The target is the bacterial ribonuclease P protein component: MVKRQQFLDCYEQGRRYHSKGFILFVLERPVPPDHWRVGLAVSRKVGHAAHRNRVKRLLREFFRLHRASLPGGVDIVAVPKKHLDVPGLTLDTLTRDLEPAIAKIQADQERRSRQEGP

The starting nanobody, numbered sequentially, is: ELQLVESGGGLVQAGGSLTVSCAASGFPTGIDFIGWSRQAPGKERELVAMITGNKIIFYADTVEGRFTISRDNAKNTLYLQMNSLKPEDTAMYYCVARTTDYYDGDHDIKKYWGQGTQVTVSG

Modelled complex:
Amino acid sequence: MVKRQQFLDCYEQGRRYHSKGFILFVLERPVPPDHWRVGLAVSRKVGHAAHRNRVKRLLREFFRLHRASLPGGVDIVAVPKKHLDVPGLTLDTLTRDLEPAIAKIQADQERRSRQEGP
Amino acid sequence: ELQLVESGGGLVQAGGSLTVSCAASGFPTGIDFIGWSRQAPGKERELVAMITGNKIIFYADTVEGRFTISRDNAKNTLYLQMNSLKPEDTAMYYCVARTTDYYDGDHDIKKYWGQGTQVTVSG
Repeated sequence: MVKRQQFLDCYEQGRRYHSKGFILFVLERPVPPDHWRVGLAVSRKVGHAAHRNRVKRLLREFFRLHRASLPGGVDIVAVPKKHLDVPGLTLDTLTRDLEPAIAKIQADQERRSRQEGP
Repeated sequence: ELQLVESGGGLVQAGGSLTVSCAASGFPTGIDFIGWSRQAPGKERELVAMITGNKIIFYADTVEGRFTISRDNAKNTLYLQMNSLKPEDTAMYYCVARTTDYYDGDHDIKKYWGQGTQVTVSG
């Protein structure tokens, strides 16, 4: 369950990443669970409830399909940018948008693990 | 440099109300959030309310429904209206902000804190 505390923690302590359509705040959790969690912080500027629900559904589908690309124990807050074309958003366009950001997140995490090693 | 100065703290009885204010030197573009953190004696700091850069408001569960954060851009002032106060709300309240700047292909994260204003809830 995504709680308000996840949003506060991600904004306060997470690292900010960008894609064409989104801002991502990513917080590594030091303790289980072994999975990522994704919350969606949507301004009313993105649109009415149906548009917000569509963005949420596509994001959950994307992250479910790409869970191997992120280490377990990561919290993510995804923030749609105000110019996101919600009617034109599909899993394919979302994937092309987010994959470079996911790759950057993974590379940064691997770099930090090497620097924090023994 | 963003400067934050809190005021409005004081002593209030349980069930009462109080508003604290934060005078900011300005609200920079690209702010991640501005908000209120508190620290009670013997406890860790807790971010209790924030307004994000895209103007979404979040509250901690411990204050939801009782506290209201607001911002007056013309006065560069952030407010926290606290209602239905409880003794456990007693804490030093800090205005806090975070920015992320991009330069040289990297991120420069800066966090800003005021000196705090004491809120004491008796009864």

All structures and effects described here are computational predictions, not measurements.

The first design, D32Q+R98L, sharply decreases predicted affinity. In the starting nanobody, which remains the parent, Asp32 forms a salt bridge with target Arg16, and Arg98 hydrogen-bonds to the target backbone at Tyr11, Glu12 and Gly14. Both charges disappear, and the variant has no reliable pose.

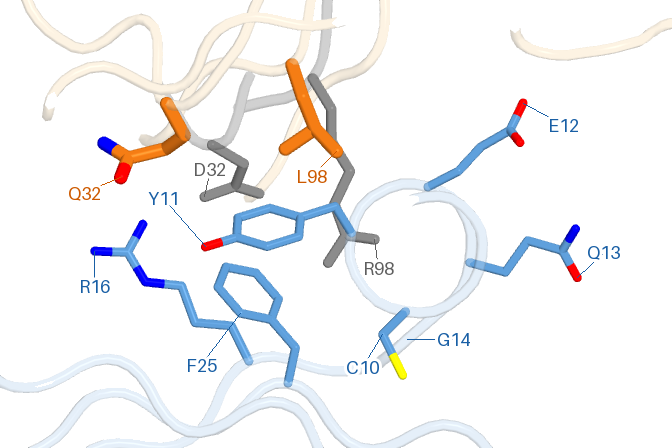
D32Q+R98L is overlaid on the parent's pose, with old side chains gray, new ones orange and target residues, including Tyr11, Glu12 and Arg16, blue. Dashes in these pictures mark polar contacts in a single prediction; some don't hold up in repeat predictions, and the text doesn't count them.

With D32E+R98H, predicted binding is much weaker. Glutamate keeps the charge facing target Arg16 but is longer, while histidine probably cannot span the backbone sites that arginine reaches. The binder's placement is uncertain, and either swap could be responsible.

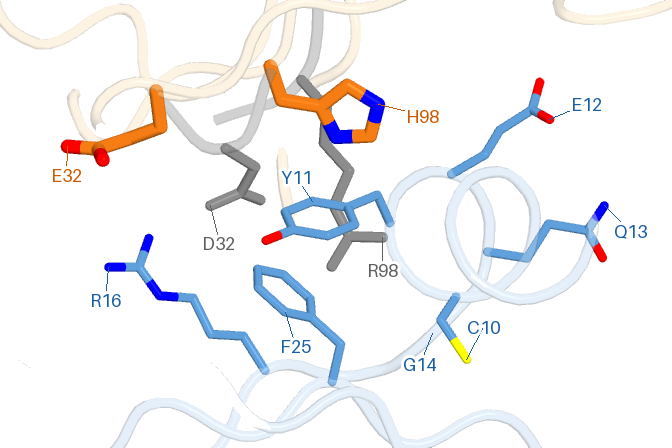
D32E+R98H is laid onto the parent's pose near target Glu12, Gly14 and Arg16.

I56V+F58L is predicted to destabilize the complex severely. In the parent's CDR2, Ile56 rests against target Ala41, Val42 and Ser43, and Phe58 against the target helix at Phe7 and Leu8. Both replacements are smaller hydrophobes, but no dependable pose shows why the pair costs so much.

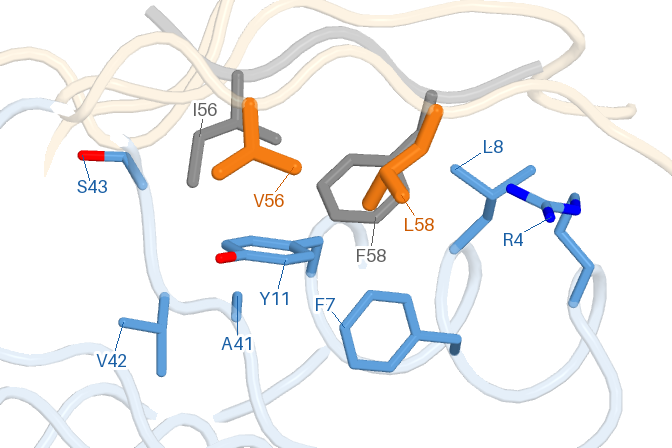
I56V+F58L appears beside target Phe7, Leu8 and Val42.

The predicted effect of T52A+Y102K is strongly negative. Binder Thr52 normally touches target Tyr11, and Tyr102 in CDR3 lies against target His18. Trimming one and putting a positive charge at the other, near a basic strand, may explain why the variant cannot be placed reliably.

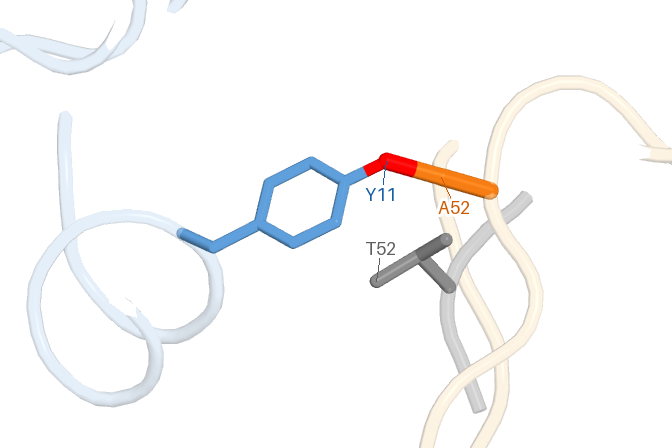
T52A is shown with target Tyr11.

Predicted affinity falls steeply with D32G+Y59R, and the pose becomes uncertain. Glycine removes the CDR1 side chain that meets target Arg16 and Phe25. Binder Tyr59 only grazes target Arg4 and Leu8, but an arginine there might repel Arg4.

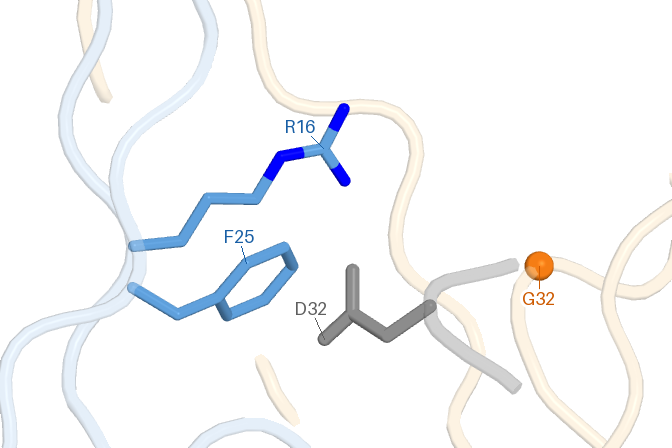
D32G is overlaid on the parent's pose beside target Arg16 and Phe25.

F58W+K111L makes predicted binding far weaker. Tryptophan brings a larger ring toward target Phe7 and Leu8, and leucine removes a CDR3 charge that brushes target Glu12. Crowding is plausible, though no trustworthy pose confirms it.

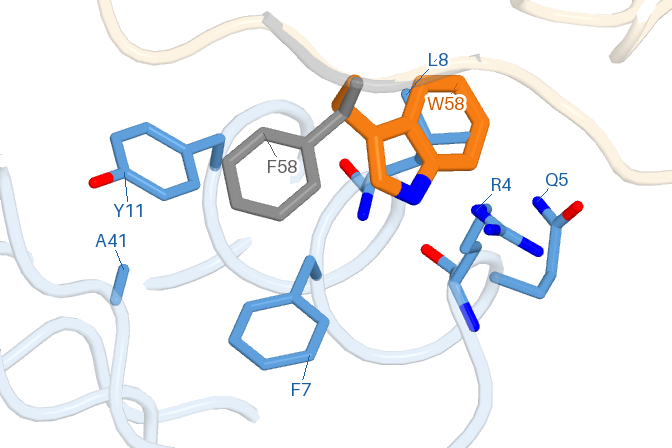
F58W is laid onto the parent's pose near target Phe7, Leu8 and Tyr11.

For N54T+F58Y, the predicted effect is large and negative. Binder Asn54 only skims target Tyr11, Ala41, Ser43 and Val79, so threonine may act through the shape of CDR2. Tyrosine adds a hydroxyl near the target's nonpolar Phe7 and Leu8. The new contacts are unresolved.

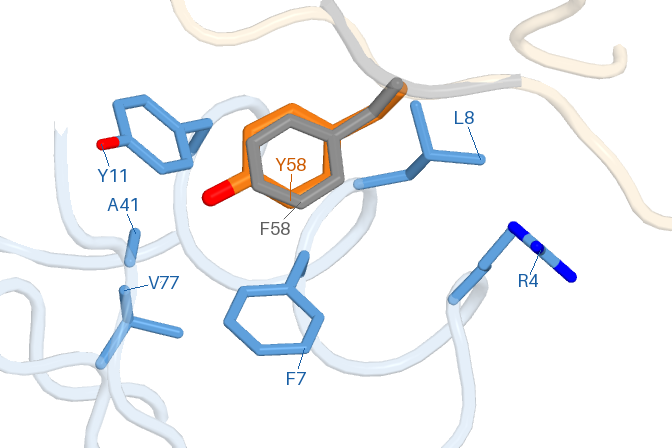
F58Y is superimposed on the parent's pose beside target Phe7, Leu8 and Ala41.

G30N+F58L greatly decreases predicted affinity, leaving no settled pose. The backbone of binder Gly30 hydrogen-bonds to target Arg16, and asparagine may disfavor that CDR1 conformation. The ring at binder position 58 goes at the same time, so the cause stays open.

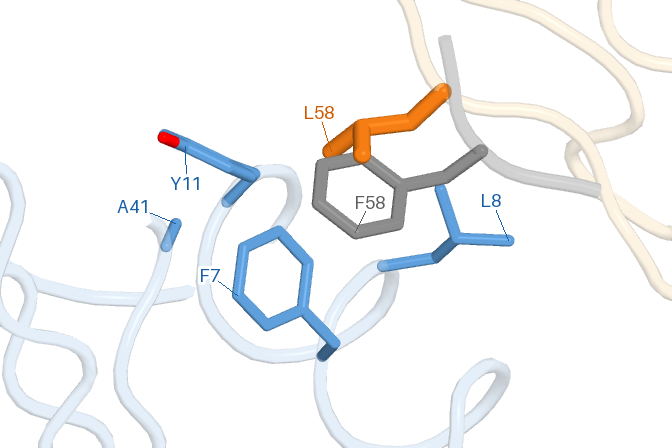
F58L is shown among target Phe7, Leu8 and Tyr11.

D32W+F58Y is predicted to destabilize the complex heavily. A bulky neutral ring cannot reproduce the salt bridge from binder Asp32 to target Arg16, and tyrosine again adds polarity near the target helix. The variant's placement is unreliable, and the starting nanobody is still the parent.

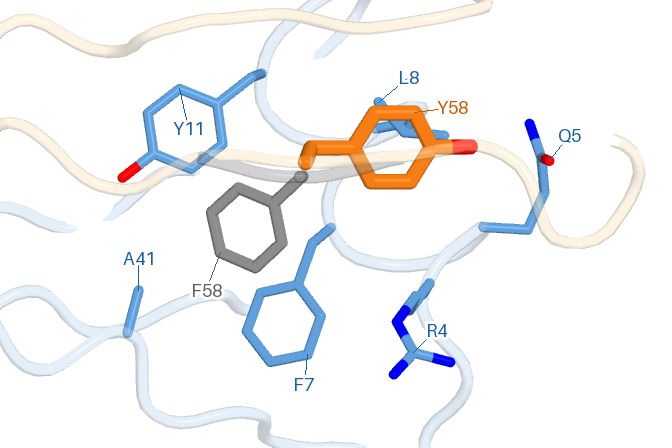
F58Y is overlaid on the parent's pose near target Arg4, Phe7 and Leu8.

With G53E+H107N, predicted affinity increases greatly. Binder Gly53 has no consistent contact, whereas Glu53 forms a salt bridge with target Arg16, giving it a second acidic partner. In CDR3, Asn107 keeps histidine's hydrogen bond to the Arg16 backbone and adds packing against target Arg15 and Arg16. Either swap may contribute, and both carry forward in the new parent.

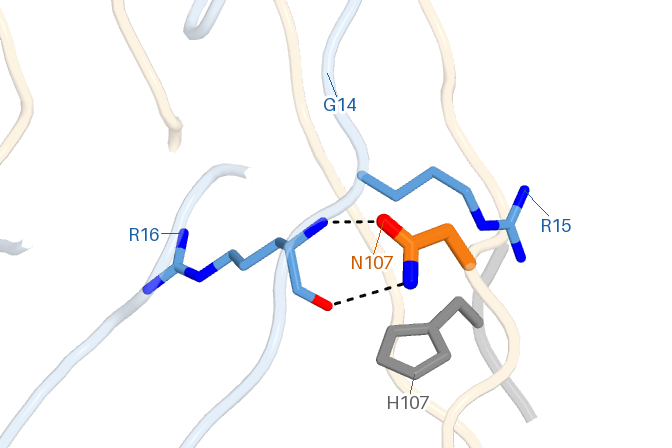
H107N appears alongside target Gly14, Arg15 and Arg16.

Predicted binding is stronger with I56L+N107Q, which becomes the parent. Leu56 still meets target Ala41, Val42 and Ser43, and Gln107 retains asparagine's contacts. The benefit may come from small shifts elsewhere: binder Asp61 pairs with target Arg4, while binder Asp106 and Ile109 settle against target Arg111 and Arg15, respectively.

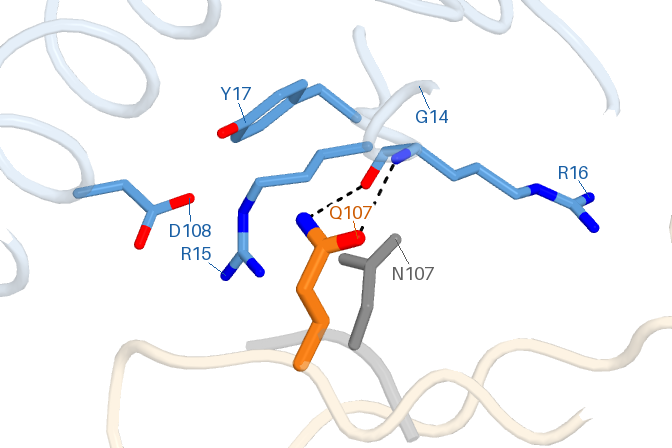
N107Q is shown with target Arg15, Arg16 and Tyr17.

N54T+L56R has a strongly negative predicted effect. Binder Asn54 makes only glancing contacts, but Leu56 lies on the uncharged target patch from Ala41 to Ser43. A long, charged arginine probably suits that patch poorly, although the pose is too uncertain to tell.

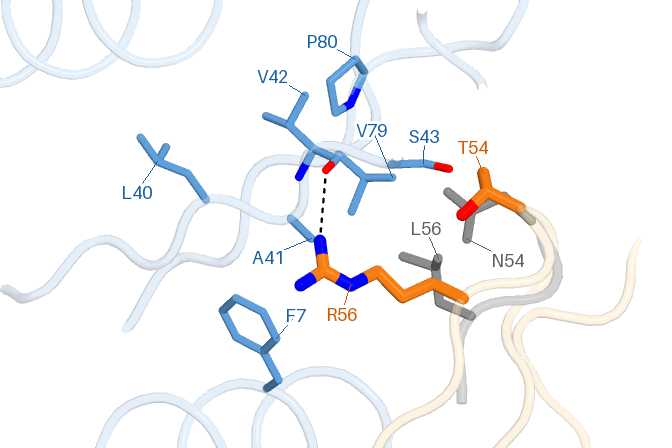
N54T+L56R appears near target Ala41, Val42, Ser43 and Val79.

Y59D+Q107E markedly decreases predicted affinity. Each swap creates a salt bridge, Asp59 with target Arg4 and Glu107 with target Arg15. However, binder Asp61 and Asp106 lose their bridges to those same arginines, and glutamine's packing and hydrogen bond disappear. The added acids seem to compete with existing partners.

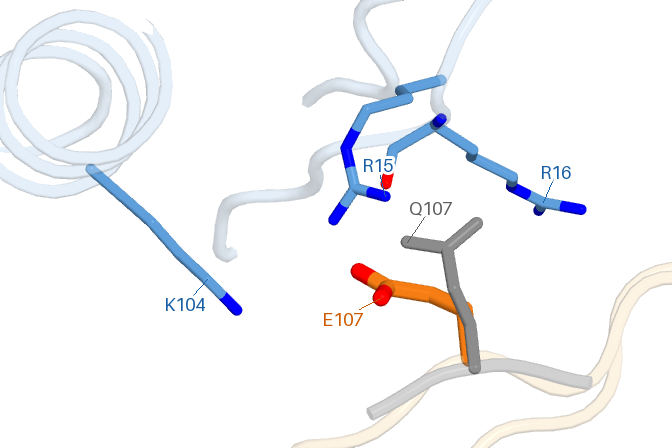
Q107E is shown near target Arg15 and Arg16, with the parent laid onto the new pose.

F58L+K111L is predicted to destabilize the complex. Leu58 keeps contact with target Phe7 but lets go of Leu8. Binder Leu111 still touches target Glu12 but lacks lysine's hydrogen bond to its backbone. Together, the swaps appear to loosen the hold on the helix.

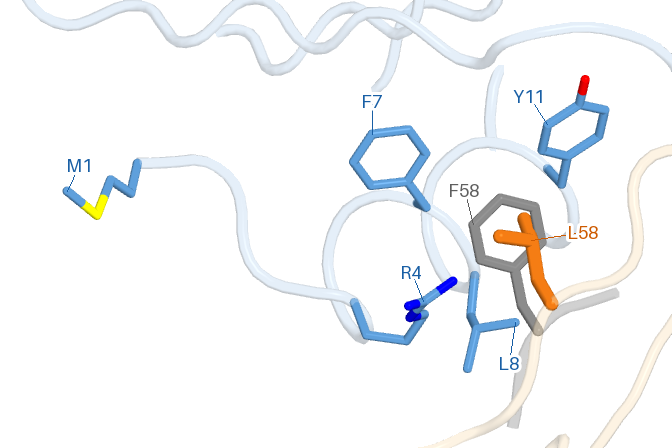
F58L is drawn beside target Phe7, Leu8 and Tyr11.

With F58G+Q107G, predicted affinity is about unchanged, and the parent is kept. Gly58 hardly reaches target Phe7 and Leu8, and Gly107 gives up the contacts with target Arg15 and Arg16. Binder Met50, Thr52 and Leu56 now close against Phe7, which may compensate. The contacts only partly explain this tolerance, but neither side chain is indispensable in this design.

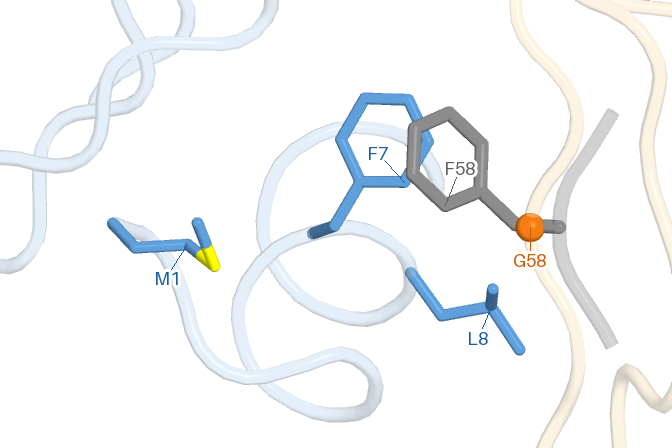
F58G is shown with target Met1, Phe7 and Leu8.

E53D+G105S weakens predicted binding. Asp53 keeps glutamate's charge but loses the salt bridge to target Arg16, presumably because it is too short. In CDR3, Ser105 adds contacts with target Arg111 while dropping glycine's backbone hydrogen bond to target Lys104.

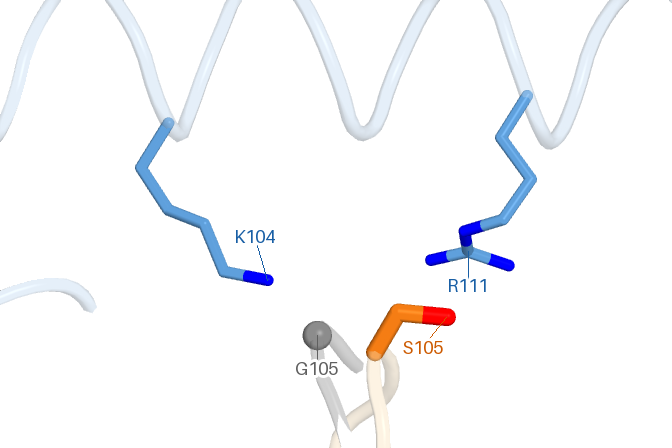
G105S appears with target Lys104 and Arg111.

A large decrease in predicted affinity follows R98N+T100D. Of the target backbone sites at Tyr11, Glu12 and Gly14 that arginine holds, Asn98 reaches only Glu12. Asp100 preserves threonine's contact with target Arg16 and adds a hydrogen bond to target His18. That apparently cannot offset the losses, which include the salt bridges of binder Glu53 and Asp61.

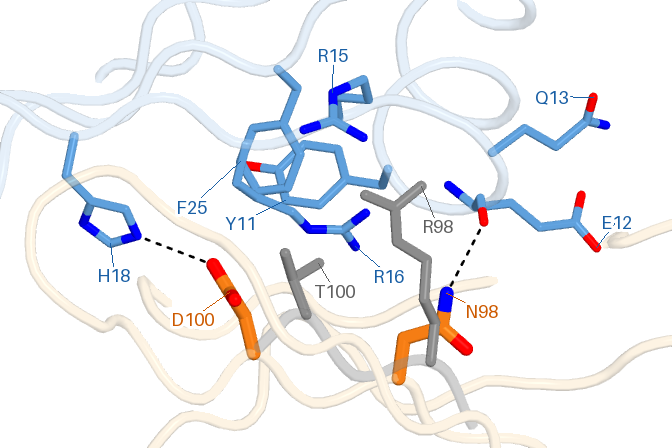
R98N+T100D is shown among target Tyr11, Glu12, Arg16 and His18.

For D106P+Q107Y, the predicted effect is negative. Proline trades aspartate's salt bridges with target Arg15 and Arg111 for a backbone hydrogen bond to Arg15. Tyr107 leaves target Arg15 and Arg16 for target Asp108, and binder Glu53 loses its bridge. Removing an acid from beside Asp108 seems not to repay these costs.

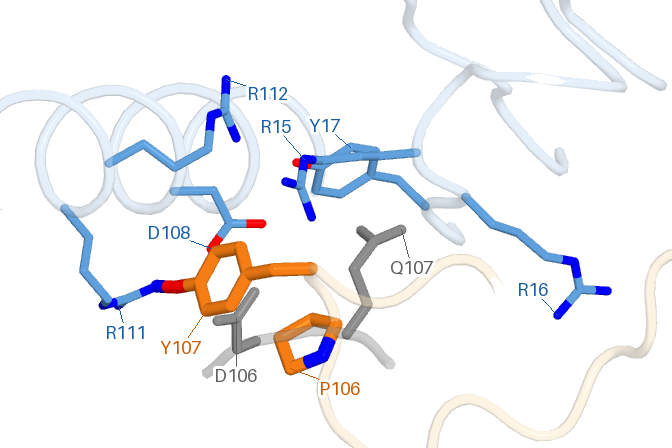
D106P+Q107Y appears near target Arg15, Asp108 and Arg111.

The best design overall carries G53E+I56L+H107Q and has much stronger predicted binding than the start: ELQLVESGGGLVQAGGSLTVSCAASGFPTGIDFIGWSRQAPGKERELVAMITENKLIFYADTVEGRFTISRDNAKNTLYLQMNSLKPEDTAMYYCVARTTDYYDGDQDIKKYWGQGTQVTVSG

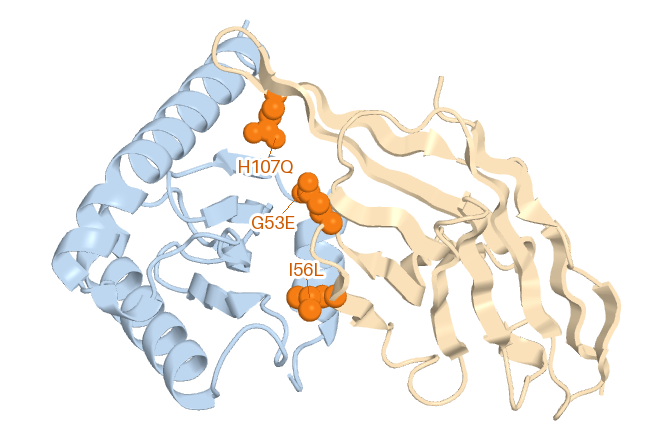
The final complex shows the target in pale blue and the binder in pale orange, with the G53E+I56L+H107Q side chains as orange spheres.

The predictions favor a binder that meets this target's arginines with well-placed acids: Asp32 and the long-reaching Glu53 for target Arg16, Asp61 and Glu64 for target Arg4, and Asp106 for target Arg15 and Arg111. They also favor side chains that hydrogen-bond to the target backbone between Tyr11 and Arg16, notably binder Arg98, supported by Tyr102, Gln107 and Lys111.

Largely nonpolar binder residues complete the interface. Phe33, Leu47, Met50, Thr52 and Phe58 cover the target helix, and Leu56 lies on the target patch around Val42. Phe58 and Gln107 are reasonable defaults, although glycine at both together is tolerated.

The predictions discourage shortening binder residues 53 or 98, removing the acid at 32, placing a positive charge at 56, and adding acids that displace existing salt bridges. Because the swaps come in pairs, each preference at a single position remains an inference.